# Side-chain changes in a minibinder against a FeoA-like protein

The target is a ferrous iron transporter FeoA-like domain-containing protein from Chloroflexota, and the sequence here may be a single domain of it.

Target sequence: MIPVAVMNLSMAASGEKVRMVSIQGGHELRKRLADLGLNIGEEVYVIQVACDGPMLLGVKDSRLAIGRGMAHKIMVEPA

The site combines an exposed strand edge, a largely nonpolar sheet surface and neighbouring helices that carry charged side chains. The binder, an 81-residue miniprotein, pairs its fourth strand with that edge and lays its second helix against the sheet.

Starting binder sequence: MIEIKLGKGEKGIAGRAILQAIKEYGLENKVTIEEDNNTENDHFDDDSFTFLFDYSISEEKYIEAFNRIVELMKELKKEEQ

A model of the two together, with the target as the first chain:
């Protein structure tokens, strides 16, 4: 049975805390995200979501803005 | 140090908005901009970017900077329609 709660990061709302499940991309994308603290299993706090625009995230001690295209490639679940 | 990675570099809407915001705050000498040159299987599209905020920046200030960048992106998109 596949959990219904798994979604891409672009679907998360402001104030949600999610946990990274997978990254839909190649090795270079995964490595870049890992350098920013976005590793599978890590908790991500969604600080703000701009309508049809980028997302502002908190991960560990880092704050970063990511665009919707990249967020669409990141699968998460509720933390 | 502020690190920025852009899918279309300084020519994309996100790149132009970020550069304008950085100029408004006088931070041009504290920013490193990286272009995503991997176009085979992984790449940043027009709306993809990362903007890593310095750990010393307060939550209020990075939210303000984020909102300014979003505002500028909307303005630039209107100009291209």
């Amino acid at each position: 049975m596949i959990p219904v709660a798994v979604m891409n990061l672009s679907m998360a709302a402001s104030g949600e805390k999610v946990r990274m499940v997978s990254i839909q991309g190649g090795h270079e994308l995964r490595k870049r995200l890992a350098d920013l603290g976005l590793n599978i299993g890590e908790e991500v706090y969604v600080i703000q979501v701009a309508c049809d625009g980028p997302m502002l995230l908190g991960v560990k001690d880092s704050r970063l803005a990511i665009g919707r295209g990249m967020a669409h490639k990141i699968m998460v679940e509720p933390a | 140090m502020i690190e920025i990675k852009l899918g279309k570099g300084e020519k994309g809407i996100a790149g132009r908005a970020i550069l304008q915001a950085i100029k408004e705050y006088g931070l041009e000498n504290k920013v490193t901009i990286e272009e995503d040159n991997n176009t085979e299987n992984d790449h940043f599209d027009d709306d993809s970017f990362t903007f890593l905020f310095d750990y010393s920046i307060s939550e209020e200030k990075y939210i303000e900077a984020f909102n300014r960048i979003v505002e500028l992106m909307k303005e630039l998109k209107k100009e291209e329609q």

All structures and binding outcomes here come from computed models of the interface, not from measurements. Each mutant is made from the best design so far, called the template, and compared with it. Every change is in the binder.

## 1. Asp36→Glu

Binder Asp36 sits in a loop and makes no lasting contact with the target. What does lengthening it to glutamate do?

Predicted binding is greatly improved, and this mutant becomes the template. Glu36 forms a salt bridge with target Arg32. The extra methylene probably gives the carboxylate the reach it needs, outweighing its approach to the like-charged target Glu28.

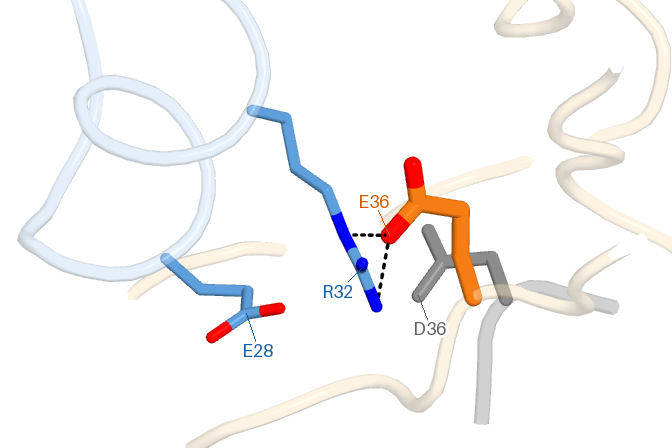
Asp36→Glu is shown with the old side chain in gray, the new one in orange, and target Glu28 and Arg32 in blue. Dashes in these pictures mark polar contacts in a single prediction; the text goes by what most predictions agree on, which may be fewer bonds.

## 2. Glu3→Arg

Glu3, on the binder's first strand, has no regular partner on the target. Does reversing its charge matter?

Predicted binding is essentially unchanged, so the template stays. Arg3 only grazes target Asp35, apparently too little for their opposite charges to help.

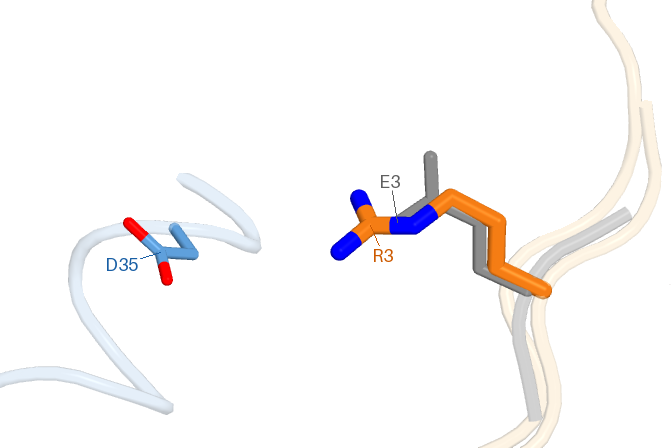
Glu3→Arg is shown with target Asp35.

## 3. Phe44→Val

Phe44, on the binder's third strand, rests against target Glu28, Leu29 and Met70. How does valine fare there?

The result is a large predicted loss, and Phe44 is kept. Val44 holds no contact with the target, and binder Asp42 loses its hydrogen bonds to the backbone of target Gly26 and Glu28. Valine is likely too short to replace a ring that both fills space and steadies its neighbours.

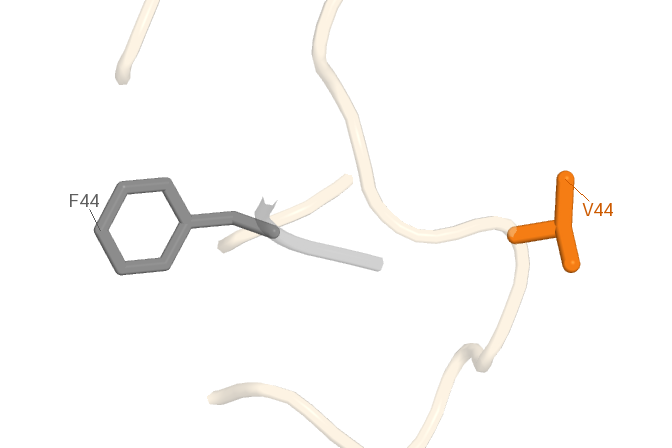
Phe44→Val is shown with the old binder laid onto the new pose and no target residue near enough to draw.

## 4. Glu35→Asp

Binder Glu35 is a loop residue with no stable target contact. What follows from shortening it?

The mutant is predicted to bind about as well as the template and is not carried forward. Asp35 also stays clear of the target, which may be why length matters little here. Binder Phe44 loses its contact with target Glu28 at no evident cost.

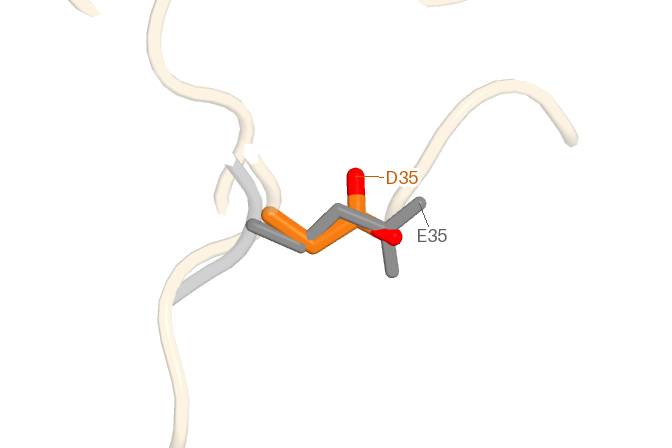
Glu35→Asp is shown with no target residue close enough to draw.

## 5. Lys5→Gln and Phe66→Trp

Lys5, on the binder's first strand, lies against the like-charged target Arg32. Phe66, on its second helix, covers target Pro54, Met55, Leu56 and Ala65. What happens when the first loses its charge and the second grows?

Predicted binding is sharply reduced, and neither change is kept. The binder can no longer be placed reliably on the target, so new contacts cannot be assigned. Tryptophan may be too bulky for this patch, but its effect cannot be separated from that of Gln5.

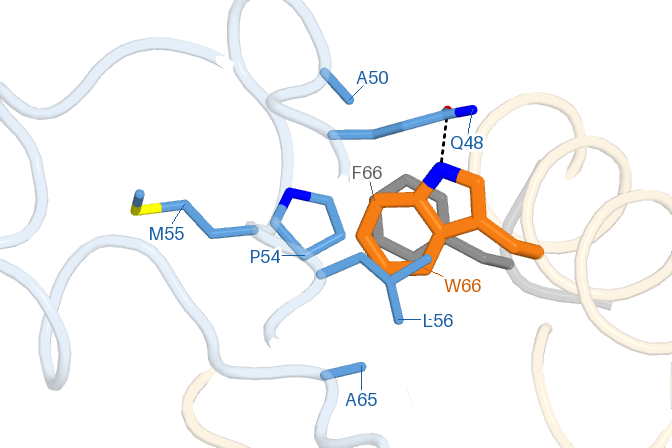
Phe66→Trp is shown with target Gln48, Ala50, Pro54, Met55, Leu56 and Ala65.

## 6. Asp42→Asn and Phe66→Tyr

Asp42, on the binder's third strand, nestles against target Gly26, Glu28 and Leu29 and hydrogen-bonds to their backbone. Binder Phe66 covers the patch around target Pro54. What comes of an amide at 42 and an added hydroxyl at 66?

Together they bring a large predicted loss, and the template stands. The modelled complex is too uncertain to read contacts from. Asparagine may be a poorer partner for backbone NH groups, or the hydroxyl may fit badly on a nonpolar surface, or both.

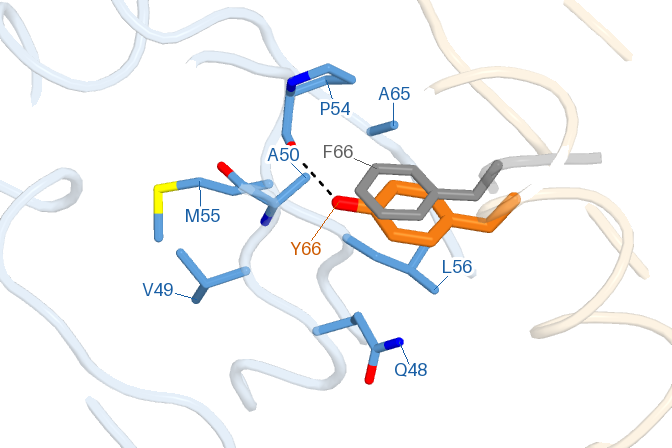
Phe66→Tyr is shown with target residues including Gln48, Pro54, Leu56 and Ala65.

## 7. His43→Asp

His43, on the binder's third strand, hydrogen-bonds through its backbone to target Lys73. How does an acidic side chain affect things?

This mutant is predicted to bind more weakly, so His43 stays. Asp43 keeps the backbone bond, adds a salt bridge to target Lys73, touches target Gly25 and Leu29, and hydrogen-bonds to the backbone of target Gly26. Meanwhile, binder Asp42 loses its bonds to target Gly26 and Glu28. The new aspartate seems to displace its neighbour from a better arrangement.

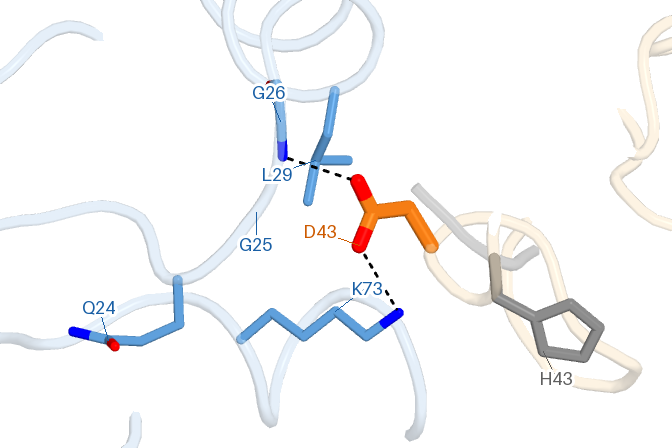
His43→Asp is shown with target Gln24, Gly25, Gly26, Leu29 and Lys73.

## 8. Ile63→Leu

Ile63, on the binder's second helix, brushes target Gln48 and Leu56. Does moving its branch point make a difference?

There is no clear predicted gain or loss, and the template is retained. Leu63 makes similarly light contact with target Ile47, Gln48 and Leu56. This position is probably too peripheral to distinguish the isomers.

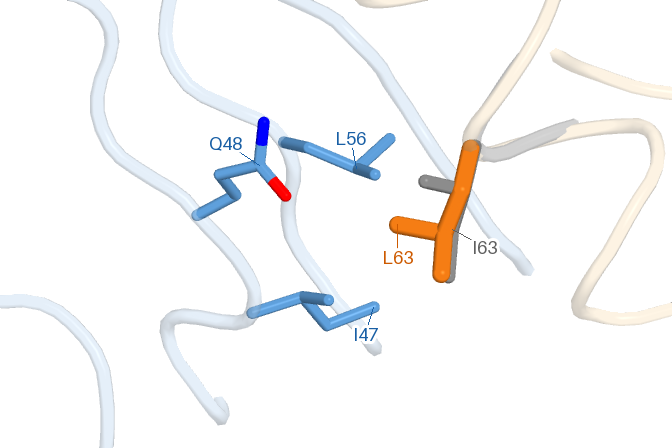
Ile63→Leu is shown with target Ile47, Gln48 and Leu56.

## 9. Lys5→Arg and Phe66→Met

Binder Lys5 lies beside target Arg32, and binder Phe66 spans target Pro54, Met55, Leu56 and Ala65. What results from another positive residue at 5 and a flexible nonpolar one at 66?

The mutant is predicted to bind far more weakly and is set aside. Arg5 still meets a like charge in target Arg32, while Met66 reaches target Pro54 and Ala65 but misses Met55 and Leu56. Loss of the ring's broad surface is a plausible cause, though Arg5 may contribute.

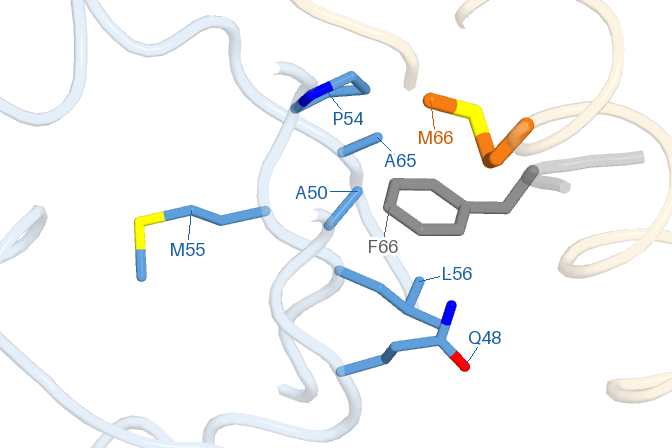
Phe66→Met is shown with target Gln48, Ala50, Pro54, Met55, Leu56 and Ala65.

## 10. Asp42→Ile

Binder Asp42 hydrogen-bonds to the backbone of target Gly26, Glu28 and Leu29, where a helix begins. What does a nonpolar side chain do here?

Predicted binding is greatly reduced, and aspartate remains. Ile42 finds no lasting contact, and binder Asp47 loses its backbone bonds to target Gly69 and Met70. The first turn of a helix exposes NH groups that suit a carboxylate, so isoleucine likely removes an anchor by being unable to accept hydrogen bonds.

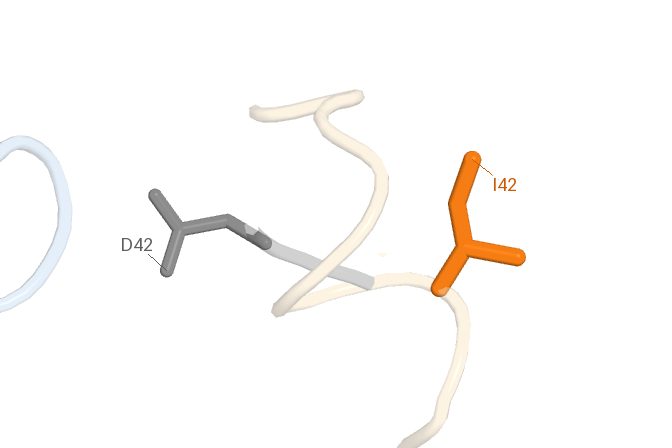
Asp42→Ile is shown with the old binder overlaid on the new pose and no target residue within drawing range.

## 11. Phe51→Val

Phe51, on the binder's fourth strand, pairs backbone to backbone with target Ala65. What is the effect of exchanging its ring for valine?

A large predicted gain makes this mutant the template, now carrying Glu36 and Val51. The backbone bond persists, and binder Thr50 and Leu52 settle against target Leu64. Binder Phe53 gives up contact with target Leu56 and Leu64, and binder Tyr55 eases away from target Asp61. Valine is small and favors strand geometry, so it may let the paired strands seat better.

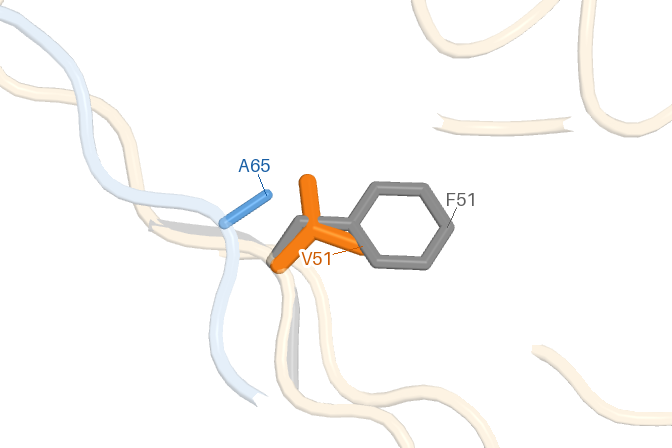
Phe51→Val is shown with target Ala65.

## 12. Phe53→Tyr

Further along that binder strand, Phe53 leans on target Arg63 and shares a backbone hydrogen bond with it. Does adding a hydroxyl matter?

It causes a large predicted loss, so Phe53 is kept. Tyr53 makes the same contacts with target Arg63, which leaves the result unexplained.

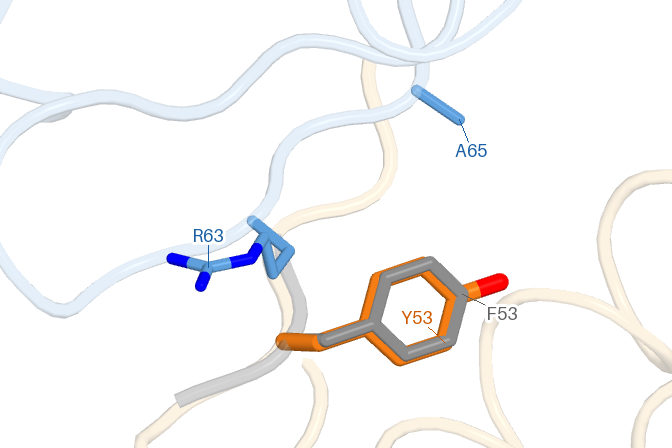
Phe53→Tyr is shown with target Arg63 and Ala65.

## 13. Asp47→Asn

Binder Asp47, in a loop, makes main-chain hydrogen bonds with target Gly69 and Met70. What happens without its charge?

Predicted binding stays about level, and the template is unaltered. Asn47 keeps those bonds and adds a similar one to target Arg68. Because these contacts use the backbone, the choice between acid and amide probably matters little.

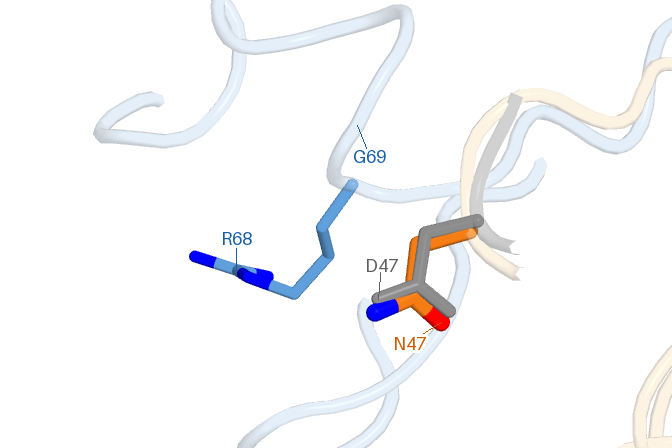
Asp47→Asn is shown with target Arg68 and Gly69.

## 14. Lys5→Asp and Asp42→Val

Binder Lys5 touches target Arg32, while binder Asp42 holds the backbone of target Gly26, Glu28 and Leu29. How does the design fare with an acid at 5 and valine at 42?

It is predicted to bind much more weakly, and both changes are dropped. Neither new residue keeps a target contact. Binder Glu36 switches its salt bridge from target Arg32 to Lys73, and binder His43 and Phe44 let go of target Lys73 and Leu29, respectively. Given mutant 10, losing Asp42 could be enough, but Asp5 may share the blame.

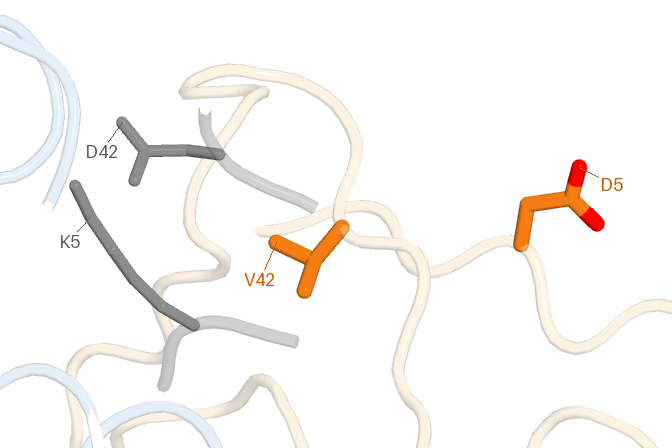
Asp42→Val and Lys5→Asp are shown with the old binder laid onto the new pose and no target residue near enough to draw.

## 15. Tyr55→Glu and Phe66→Leu

Tyr55, in a binder loop, just reaches target Asp61. Binder Phe66 now contacts target Gln48, Pro54, Met55, Leu56 and Ala65. What follows when both rings are replaced?

Predicted binding is strongly reduced, leaving the template in place. Glu55 has no stable partner, Leu66 retains only target Pro54 and Leu56, and binder Met73 slips off target Pro54. Leucine probably covers too little of the patch, although an acid near target Asp61 could also be unfavorable.

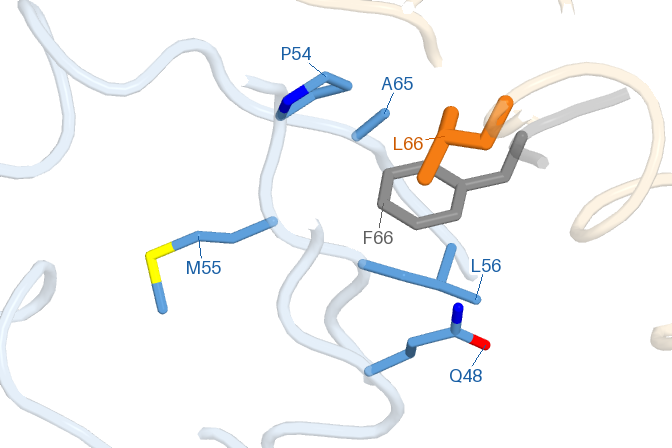
Phe66→Leu is shown with target Gln48, Pro54, Met55, Leu56 and Ala65.

## 16. Glu3→Arg and Lys5→Phe

On the binder's first strand, Glu3 lacks a target partner and Lys5 lies against target Arg32. What do arginine and phenylalanine do together?

This mutant is predicted to bind more tightly and becomes the template. Arg3 forms a salt bridge with target Asp35, and Phe5 rests on target Arg32 and Met70, while binder Phe44 and Asp47 lose contact with that methionine. The ring may add packing while removing a positive charge beside target Arg32. Arg3 alone makes little difference on an earlier template, but Phe5 is untested alone, so the credit belongs to the pair.

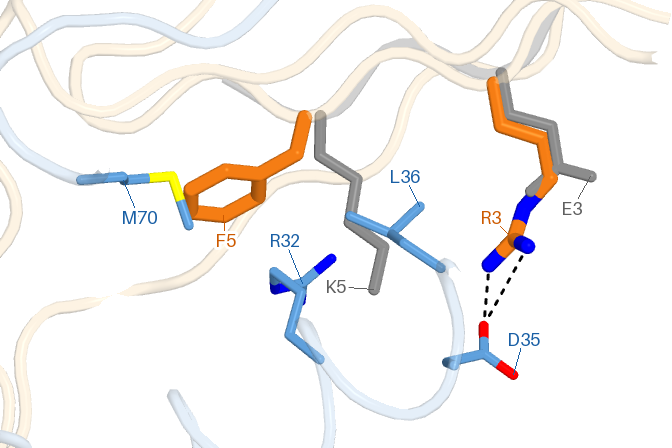
Lys5→Phe and Glu3→Arg are shown with target Arg32, Asp35, Leu36 and Met70.

## The resulting design

The best design overall carries Glu3→Arg, Lys5→Phe, Asp36→Glu and Phe51→Val. It is predicted to bind far more tightly than the start, and its interface is modelled with confidence.

Final binder sequence: MIRIFLGKGEKGIAGRAILQAIKEYGLENKVTIEEENNTENDHFDDDSFTVLFDYSISEEKYIEAFNRIVELMKELKKEEQ

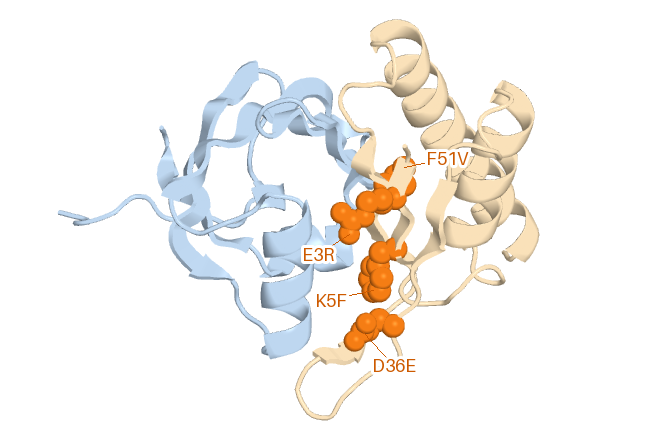
The whole final complex is shown with the target in pale blue, the binder in pale orange and the side chains that differ from the start as orange spheres.

## What this target wants from a binder

The predictions favor a binder strand whose backbone at positions 49, 51 and 53 pairs with target Gly67, Ala65 and Arg63. Valine suits position 51 much better than phenylalanine, with binder Thr50 and Leu52 lying against target Leu36 and Leu64. Position 53 prefers phenylalanine to tyrosine.

On either side of that strand, they favor binder Asp42 at the start of the target helix near Gly26, binder Phe44 against target Leu29, and binder Phe66 over the patch around target Pro54. Along the target's charged helix, they favor binder Glu36 reaching target Arg32, and the binder pair Arg3 and Phe5 meeting target Asp35, Arg32 and Met70.

The predictions argue against nonpolar residues at binder position 42, a competing aspartate at 43 and shrinking 44 to valine. Every replacement of Phe66 comes with a large predicted loss, though always alongside another change. Conservative changes at binder positions 35, 47 and 63 make little predicted difference.